# Mutating a nanobody against a FIMAH domain-containing protein

The target is a FIMAH domain-containing protein from Acrocarpospora corrugata.

Target sequence, possibly a single domain: MQTVQTVKFSLWTSTDEISALIDRFKAERKLTPAAAVKLQVRSARVMVSEDKGRERDKKKIVKKLERFVEAVNDPKIVSDAQIKATLLRDANALIVENGGTPEN

Starting nanobody, numbered sequentially along the chain: DVQLQASGGGSVQAGGSLRLSCVASQNVLDGFIIGWYRQVPGSQRERVALIVGGDKSTAGSVEGRFTISRDNAKNSIYLQMNNLKPEDSAVYYCRAWFFGDYWGQGTQVTVSS

Co-folded model of the target and the binder:
């Protein structure tokens, strides 16, 4: 099934949606509670910079998203390849939205 | 294990104010990322406000009307809600991250027109 959201996910991704995904993966036991907390801490730091809403804060948002990506790429935190790909896709979309360069 | 006890909800007319409180069972809030979320039946929980490393944020839908604060001496987190609207009606939950992920039990806020 292809939904309208397949194309729109890259346009509608938000840090709150990433946070909800982390909670879902934890509830489904695809992330350990400790891993979920580590990812949520980094997503919360992004949210604070986003809520300040200043244009000059986009570099800070990108740096905090890069810290989130570092945690997703740590196999001790995220060992499942499909979960890693999902989180990286969404985090990189937000990096691009904020003027950064996506990371693999 | 950390327990969070939420209180302060109730019924209020539109334009009114309420102050929510959340008390932690241990003196650990200084290092925590803490926040308030809300949920309307049938919807996902929505972030309302956070405190992260001394910085505060509020979601755009409540910006200028809601203020999160923390009193570490009382192990308490607060949400001051002003100029309440019917769309603010929800169950409000406090949440904390530290060594684990902890949620309060929720407190109902009902705003009538």
């Amino acid at each position: 099934m292809q939904t309208v959201q397949t194309v729109k996910f890259s346009l509608w991704t938000s840090t709150d949606e990433i946070s909800a995904l982390i909670d879902r993966f934890k509830a489904e036991r695809k992330l350990t509670p400790a891993a979920a907390v580590k990812l949520q801490v980094r997503s919360a730091r992004v949210m604070v910079s986003e809520d300040k809403g200043r244009e000059r804060d986009k570099k800070k948002i990108v740096k905090k998203l890069e810290r989130f990506v570092e945690a997703v790429n740590d196999p001790k935190i995220v060992s499942d390849a499909q979960i890693k790909a999902t989180l990286l896709r969404d985090a990189n979309a937000l990096i691009v939205e904020n003027g950064g360069t996506p990371e693999n | 294990d950390v327990q969070l006890q939420a209180s302060g909800g109730g019924s209020v007319q539109a334009g009114g104010s309420l102050r929510l409180s959340c008390v932690a069972s241990q003196n650990v809030l200084d290092g925590f990322i803490i926040g308030w979320y809300r949920q309307v039946p049938g919807s996902q929980r929505e972030r309302v406000a956070l405190i992260v490393g001394g910085d505060k944020s509020t979601a755009g839908s409540v910006e200028g009307r809601f203020t999160i604060s923390r009193d570490n001496a009382k192990n308490s987190i607060y949400l001051q809600m002003n100029n309440l609207k019917p769309e603010d009606s929800a169950v409000y939950y406090c949440r904390a991250w530290f060594f684990g992920d902890y949620w309060g039990q929720g407190t109902q806020v009902t705003v009538s027109s």

All structures and binding changes here are computational predictions rather than experimental observations.

## Design 1: S57I, R95Y, F98K

With S57I, R95Y and F98K together, computed binding falls far below that of the starting nanobody, our first reference. Originally, Ser57 in CDR2 hydrogen-bonds to target Asp51, while in CDR3 Arg95 forms a salt bridge with target Asp23 and Phe98 grazes target Val37. The mutant cannot be placed reliably. Losing the salt bridge is a plausible cause, but the three effects cannot be separated.

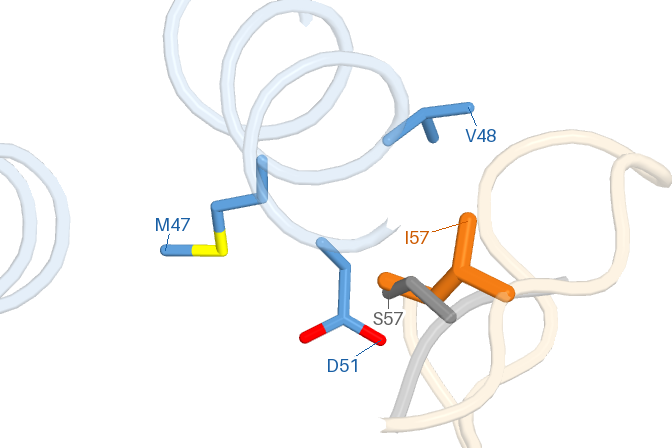
S57I beside target Met47, Val48 and Asp51, with the old side chain gray, the new one orange and target residues blue. Each close-up shows one of several predicted models, with close polar atoms joined by dashes; the text goes by what most predictions agree on, which may be fewer bonds.

## Design 2: D55T, T58S, R95F

Combining D55T, T58S and R95F is predicted to impair binding severely. Two salt bridges become impossible, from Asp55 to target Lys52 and from Arg95 to target Asp23, whereas Thr58 only brushes target Asp51 to begin with. No trustworthy complex emerges. Both designs so far remove Arg95, which suggests that it matters.

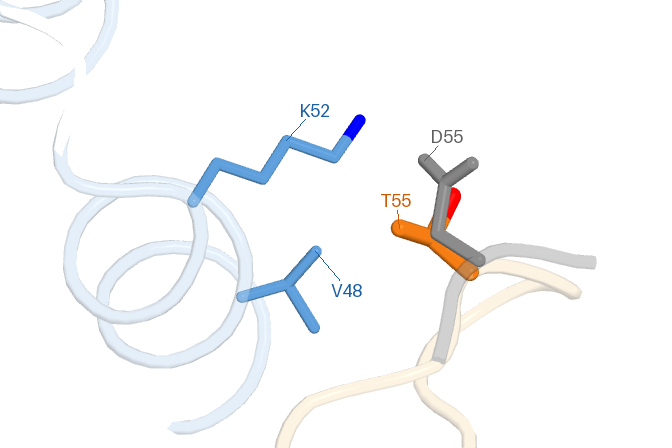
D55T overlaid on the earlier design's pose, with target Val48 and Lys52.

## Design 3: D101S

D101S is expected to enhance affinity, and this design becomes the reference. Asp101 in CDR3 pairs with target Lys26, but also sits close to the negative charge of target Asp23. Serine gives up the salt bridge and hydrogen-bonds to that aspartate, so relief from repulsion probably outweighs the loss. Elsewhere, Arg95 gains a hydrogen bond to target Ser19, and Ile33 in CDR1 now reaches target Gln40.

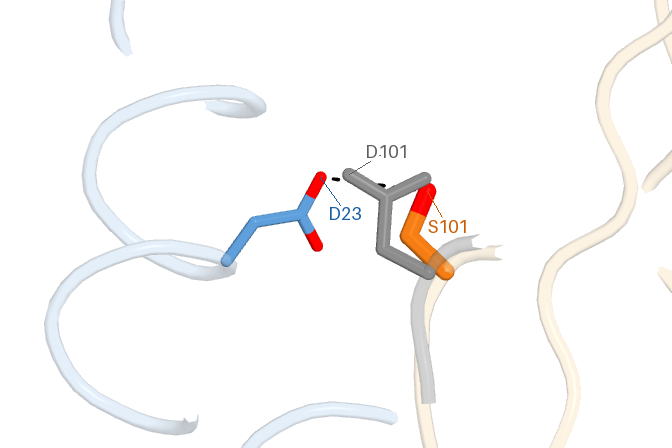
D101S beside target Asp23, with the old binder overlaid on the new pose.

## Design 4: T58L

T58L leaves computed binding essentially unchanged and is not kept. Threonine and leucine alike only skim target Asp51, so this CDR2 position seems to offer a larger hydrophobic side chain little to bury itself against.

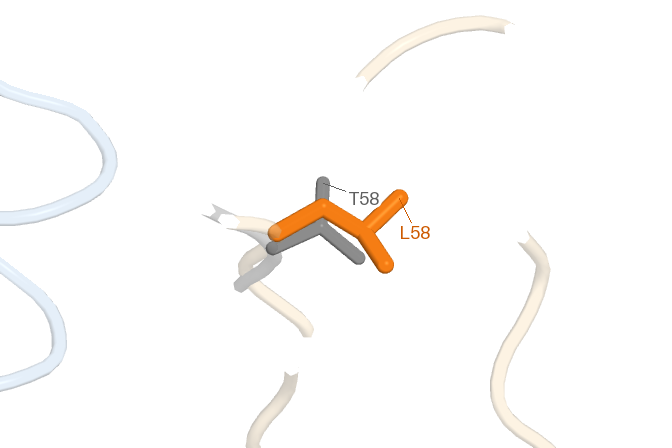
T58L, with no target residue near enough to be drawn.

## Design 5: S57F

The modelled interaction gets weaker with S57F. Like serine, phenylalanine lies against target Val48 and Asp51, but its ring cannot hydrogen-bond to the carboxylate. Binder Leu50 also loses contact with target Met47. A bulky, nonpolar ring beside an acid may be a poor fit that disturbs the neighbouring packing.

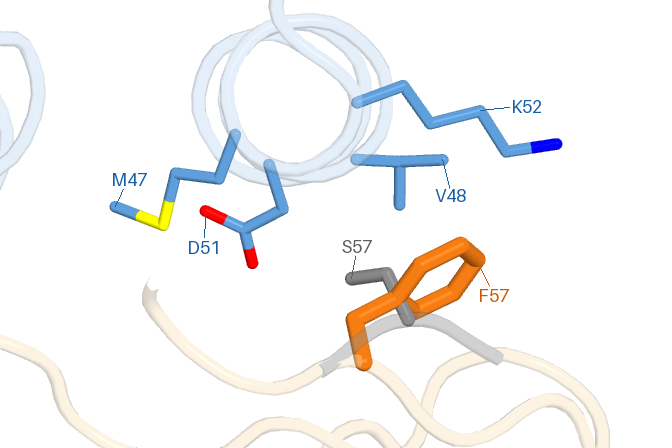
S57F among target Met47, Val48, Asp51 and Lys52.

## Design 6: L50K

L50K is expected to hurt badly. In the reference, Leu50 of CDR2 rests on target Met47, a natural hydrophobic pairing. With lysine there is no dependable binding geometry to inspect, but the likely cost is that of putting a charge where it must shed water against a nonpolar surface.

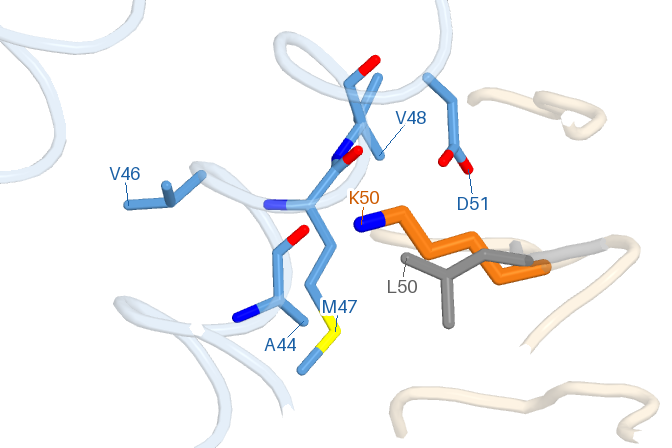
L50K overlaid on the earlier design's pose, near target Ala44, Met47 and Val48.

## Design 7: V52W, R95K, S101N

Computed binding goes down with V52W, R95K and S101N. Val52 covers target Ala44, Arg45 and Val48, and tryptophan trades the last of these for Val41. Lys95 keeps the positive charge yet loses the salt bridge to target Asp23 and hardly reaches Ser19, suggesting that arginine's length and forked tip matter. Asn101 retains the hydrogen bond to target Asp23. Binder Ile33 and Ser57 also lose packing, and no single mutation can be blamed.

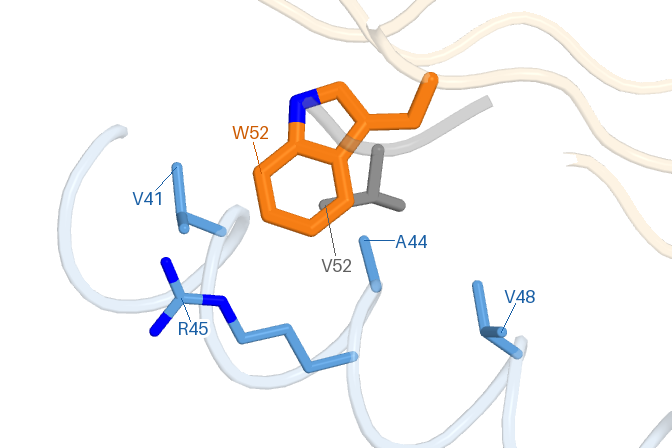
V52W against target Val41, Ala44, Arg45 and Val48.

## Design 8: I33Y, F99A, S101H

Together, I33Y, F99A and S101H are expected to reduce affinity. Ile33 sits against target Gln40, Val41 and Ala44, whereas tyrosine finds no lasting contact. Trimming Phe99 to alanine abandons target Pro33 and Ala34, leaving a glancing touch on target Val37. His101 still hydrogen-bonds to target Asp23, so the lost packing is the likelier explanation.

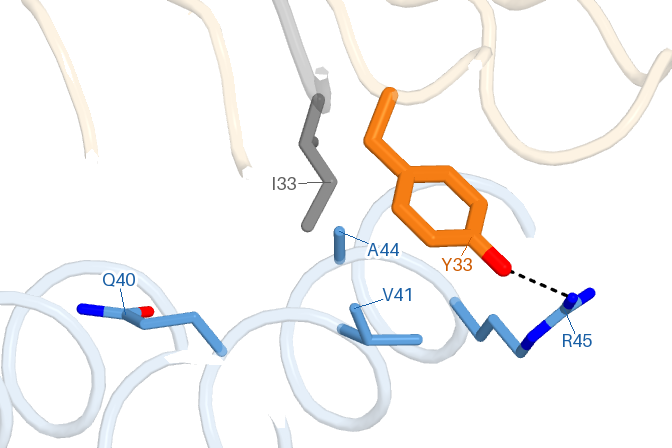
I33Y with target Gln40, Val41, Ala44 and Arg45.

## Design 9: I33M, V52L, T58K

The modelled interaction gets stronger with I33M, V52L and T58K, which join D101S in the new reference. Met33 keeps the contacts with target Gln40, Val41 and Ala44, and Leu52 those with target Ala44, Arg45 and Val48. Lys58 lies at the fringe of target Asp51 and Lys52. New packing appears elsewhere, between binder Tyr37 and target Asp16 and between binder Phe98 and target Val37. Longer nonpolar side chains may seat the nanobody better on the helix, though this design cannot apportion the credit.

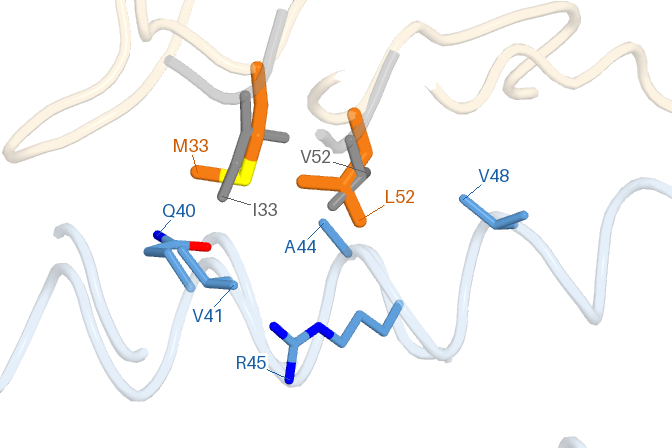
V52L and I33M along target Gln40, Val41, Ala44, Arg45 and Val48.

## Design 10: K58L

K58L is predicted to impair binding. Neither side chain does more than graze the target, so direct contacts explain little. Since leucine and threonine come out alike in design 4, lysine seems to add something of its own, perhaps a longer-range attraction to target Asp51.

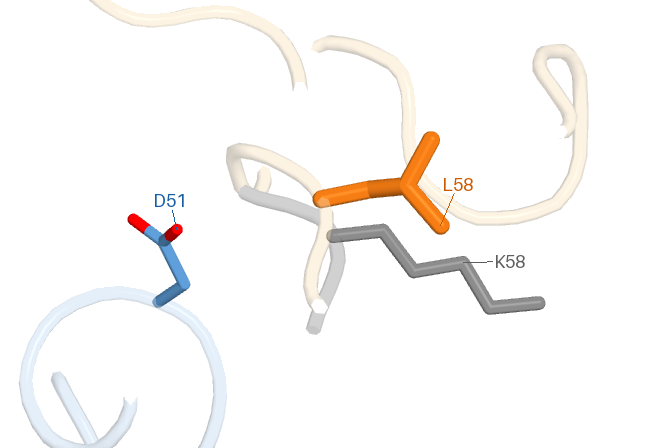
K58L near target Asp51.

## Design 11: M33V, L52V, G100E

Introducing M33V, L52V and G100E lowers computed binding. Both valines cover less of the helix: Val33 misses target Gln40, and Val52 misses target Val48. Binder Phe98 also leaves target Val37. Salt bridges form from Glu100 to target Lys26 and from Asp55 to target Arg45, and Trp97 hydrogen-bonds to target Ser19, but these polar gains apparently fail to repay the lost packing.

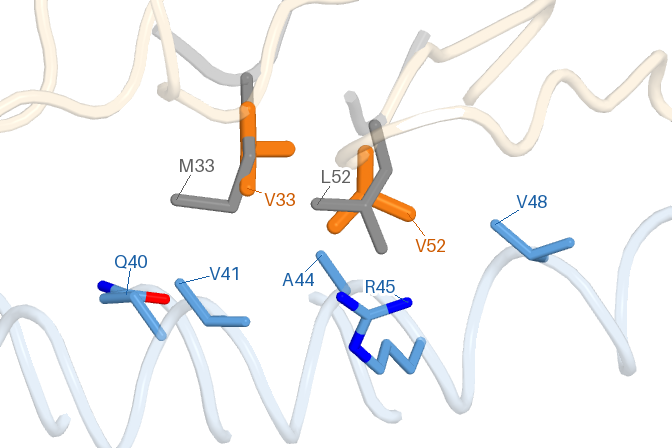
L52V and M33V facing target Gln40, Val41, Ala44, Arg45 and Val48.

## Design 12: I34V, L52V, S57K

The combination of I34V, L52V and S57K is expected to hurt. Binder position 34 makes no stable target contact with either residue. Val52 lets go of target Arg45, and Lys57 gives up serine's hold on target Val48 and Asp51, although binder Ser61 now meets that aspartate. Met33 and Phe98 also separate from target Val41 and Val37, respectively. These scattered losses do not single out one mutation.

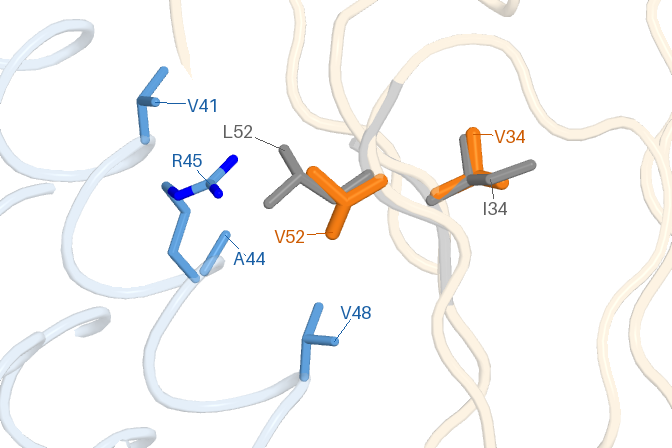
L52V and I34V with target Val41, Ala44, Arg45 and Val48.

## Design 13: S101D

The reversion S101D weakens the modelled interaction. A like charge replaces the hydrogen bond to target Asp23, and binder Arg95 switches its salt bridge from that residue to target Asp16. This mirrors design 3 and supports the inference that an acid at position 101 is unwelcome.

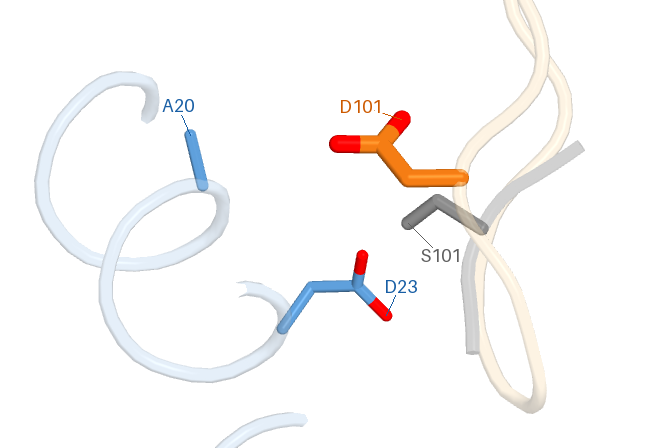
S101D beside target Ala20 and Asp23.

## Design 14: R95N

Computed binding drops sharply with R95N. The short, neutral asparagine keeps neither the salt bridge to target Asp23 nor the hydrogen bond to target Ser19. The nanobody shifts: Trp97 now hydrogen-bonds to target Asp23, while Met33 leaves target Gln40 and Val41, and Tyr37 leaves target Asp16. With this position changed alone, Arg95 looks like an anchor that sets the binder's orientation.

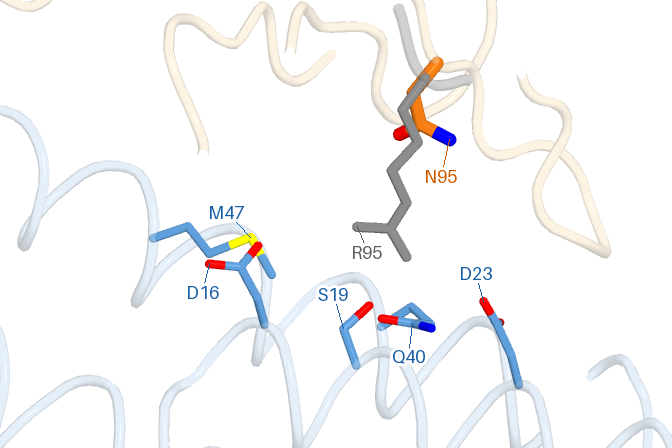
R95N among target Asp16, Ser19, Asp23, Gln40 and Met47.

## Design 15: S57K

On its own, S57K is predicted to improve binding, and it is carried into the reference. The contacts explain this poorly, because lysine loses the hydrogen bond to target Asp51 and finds no steady partner. Elsewhere, Ser61 settles against target Asp51 and Phe99 against target Lys26, while Leu52 leaves target Arg45. A slight reseating, or added positive charge near an acidic patch, may be responsible. Design 12 contains the same mutation on the same background, so its decline probably involves L52V, I34V or both.

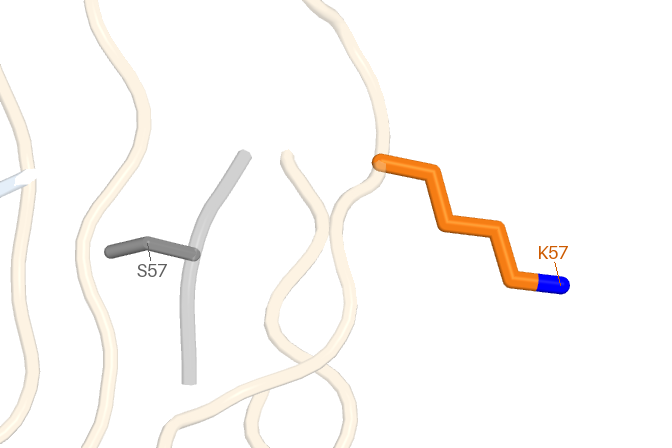
S57K with the old binder overlaid on the new pose and no target residue near enough to be drawn.

## Design 16: W97F

W97F is expected to reduce affinity greatly. Trp97 in CDR3 lies against target Gln40, whereas the smaller ring contacts target Met47 instead. Met33 also loses target Gln40, Leu52 loses target Ala44, and Ser61 loses target Asp51. The broad indole seems to support packing across the interface in a way that phenylalanine cannot.

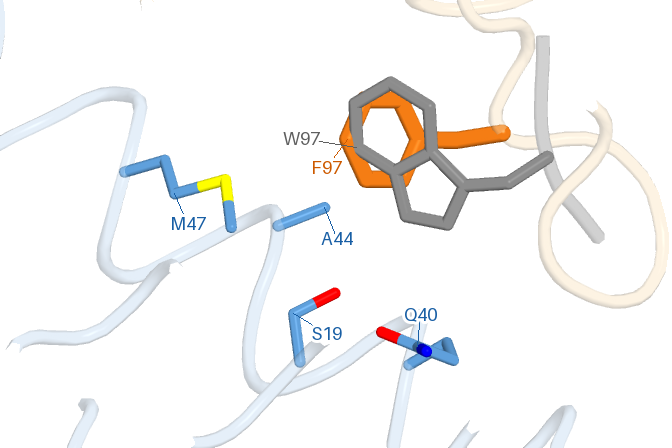
W97F with target Ser19, Gln40, Ala44 and Met47.

## Design 17: M33V

With M33V alone, the modelled interaction becomes much weaker. Methionine spans target Gln40, Val41 and Ala44, but valine reaches only the alanine. Binder Phe99 gains a backbone hydrogen bond to target Lys26 while losing its packing against that residue and target Pro33. A short, branched side chain appears unable to cover this turn of helix.

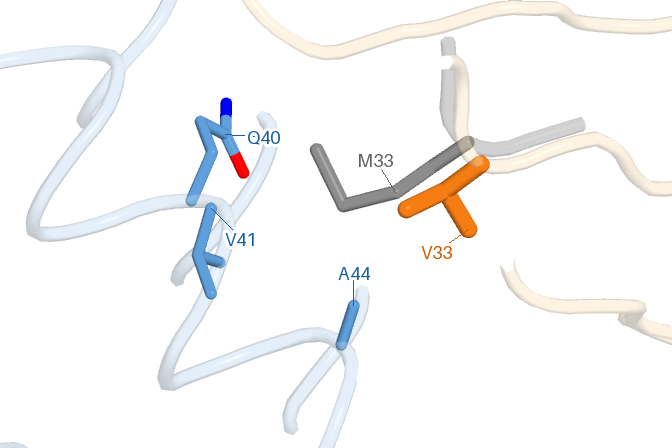
M33V against target Gln40, Val41 and Ala44.

## The final design: I33M, V52L, S57K, T58K, D101S

Design 15 is the best overall, with computed binding far above the start and a confidently predicted interface.

Final sequence: DVQLQASGGGSVQAGGSLRLSCVASQNVLDGFMIGWYRQVPGSQRERVALILGGDKKKAGSVEGRFTISRDNAKNSIYLQMNNLKPEDSAVYYCRAWFFGSYWGQGTQVTVSS

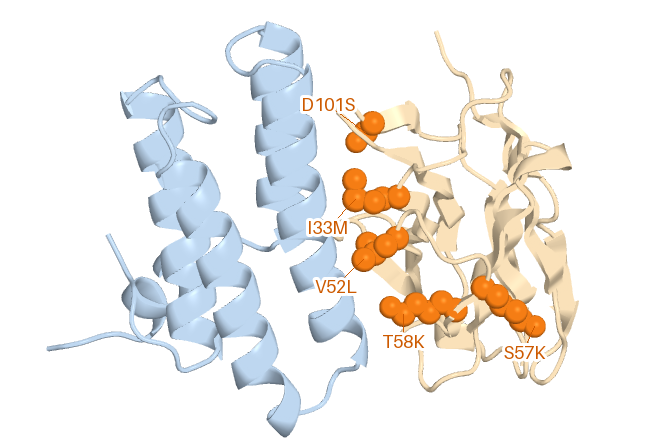
The final complex, with the target pale blue, the binder pale orange and side chains that differ from the start as orange spheres.

## What this target wants from a binder

In CDR3, the predictions favor Arg95 to engage target Ser19 and Asp23, Trp97 to cover target Gln40, and a neutral hydrogen-bonding residue such as serine at 101. Phe98 and Phe99 add packing around target Val37.

Along the target helix from Gln40 to Val48, they favor nonpolar side chains with reach: methionine at binder position 33 and leucine at 50 and 52, although 52 is never changed alone. Near target Asp51 they prefer positive charge, with lysines at 57 and 58 expected to help despite little direct contact. Framework Arg47, never mutated, forms salt bridges with target Asp16, Glu50 and Asp51.

The predictions argue against replacing Arg95, shrinking Trp97 or Met33, and placing lysine at 50, phenylalanine at 57 or aspartate at 101. Large aromatics at 33 and 52 also look unfavorable, though that evidence comes only from combined mutations.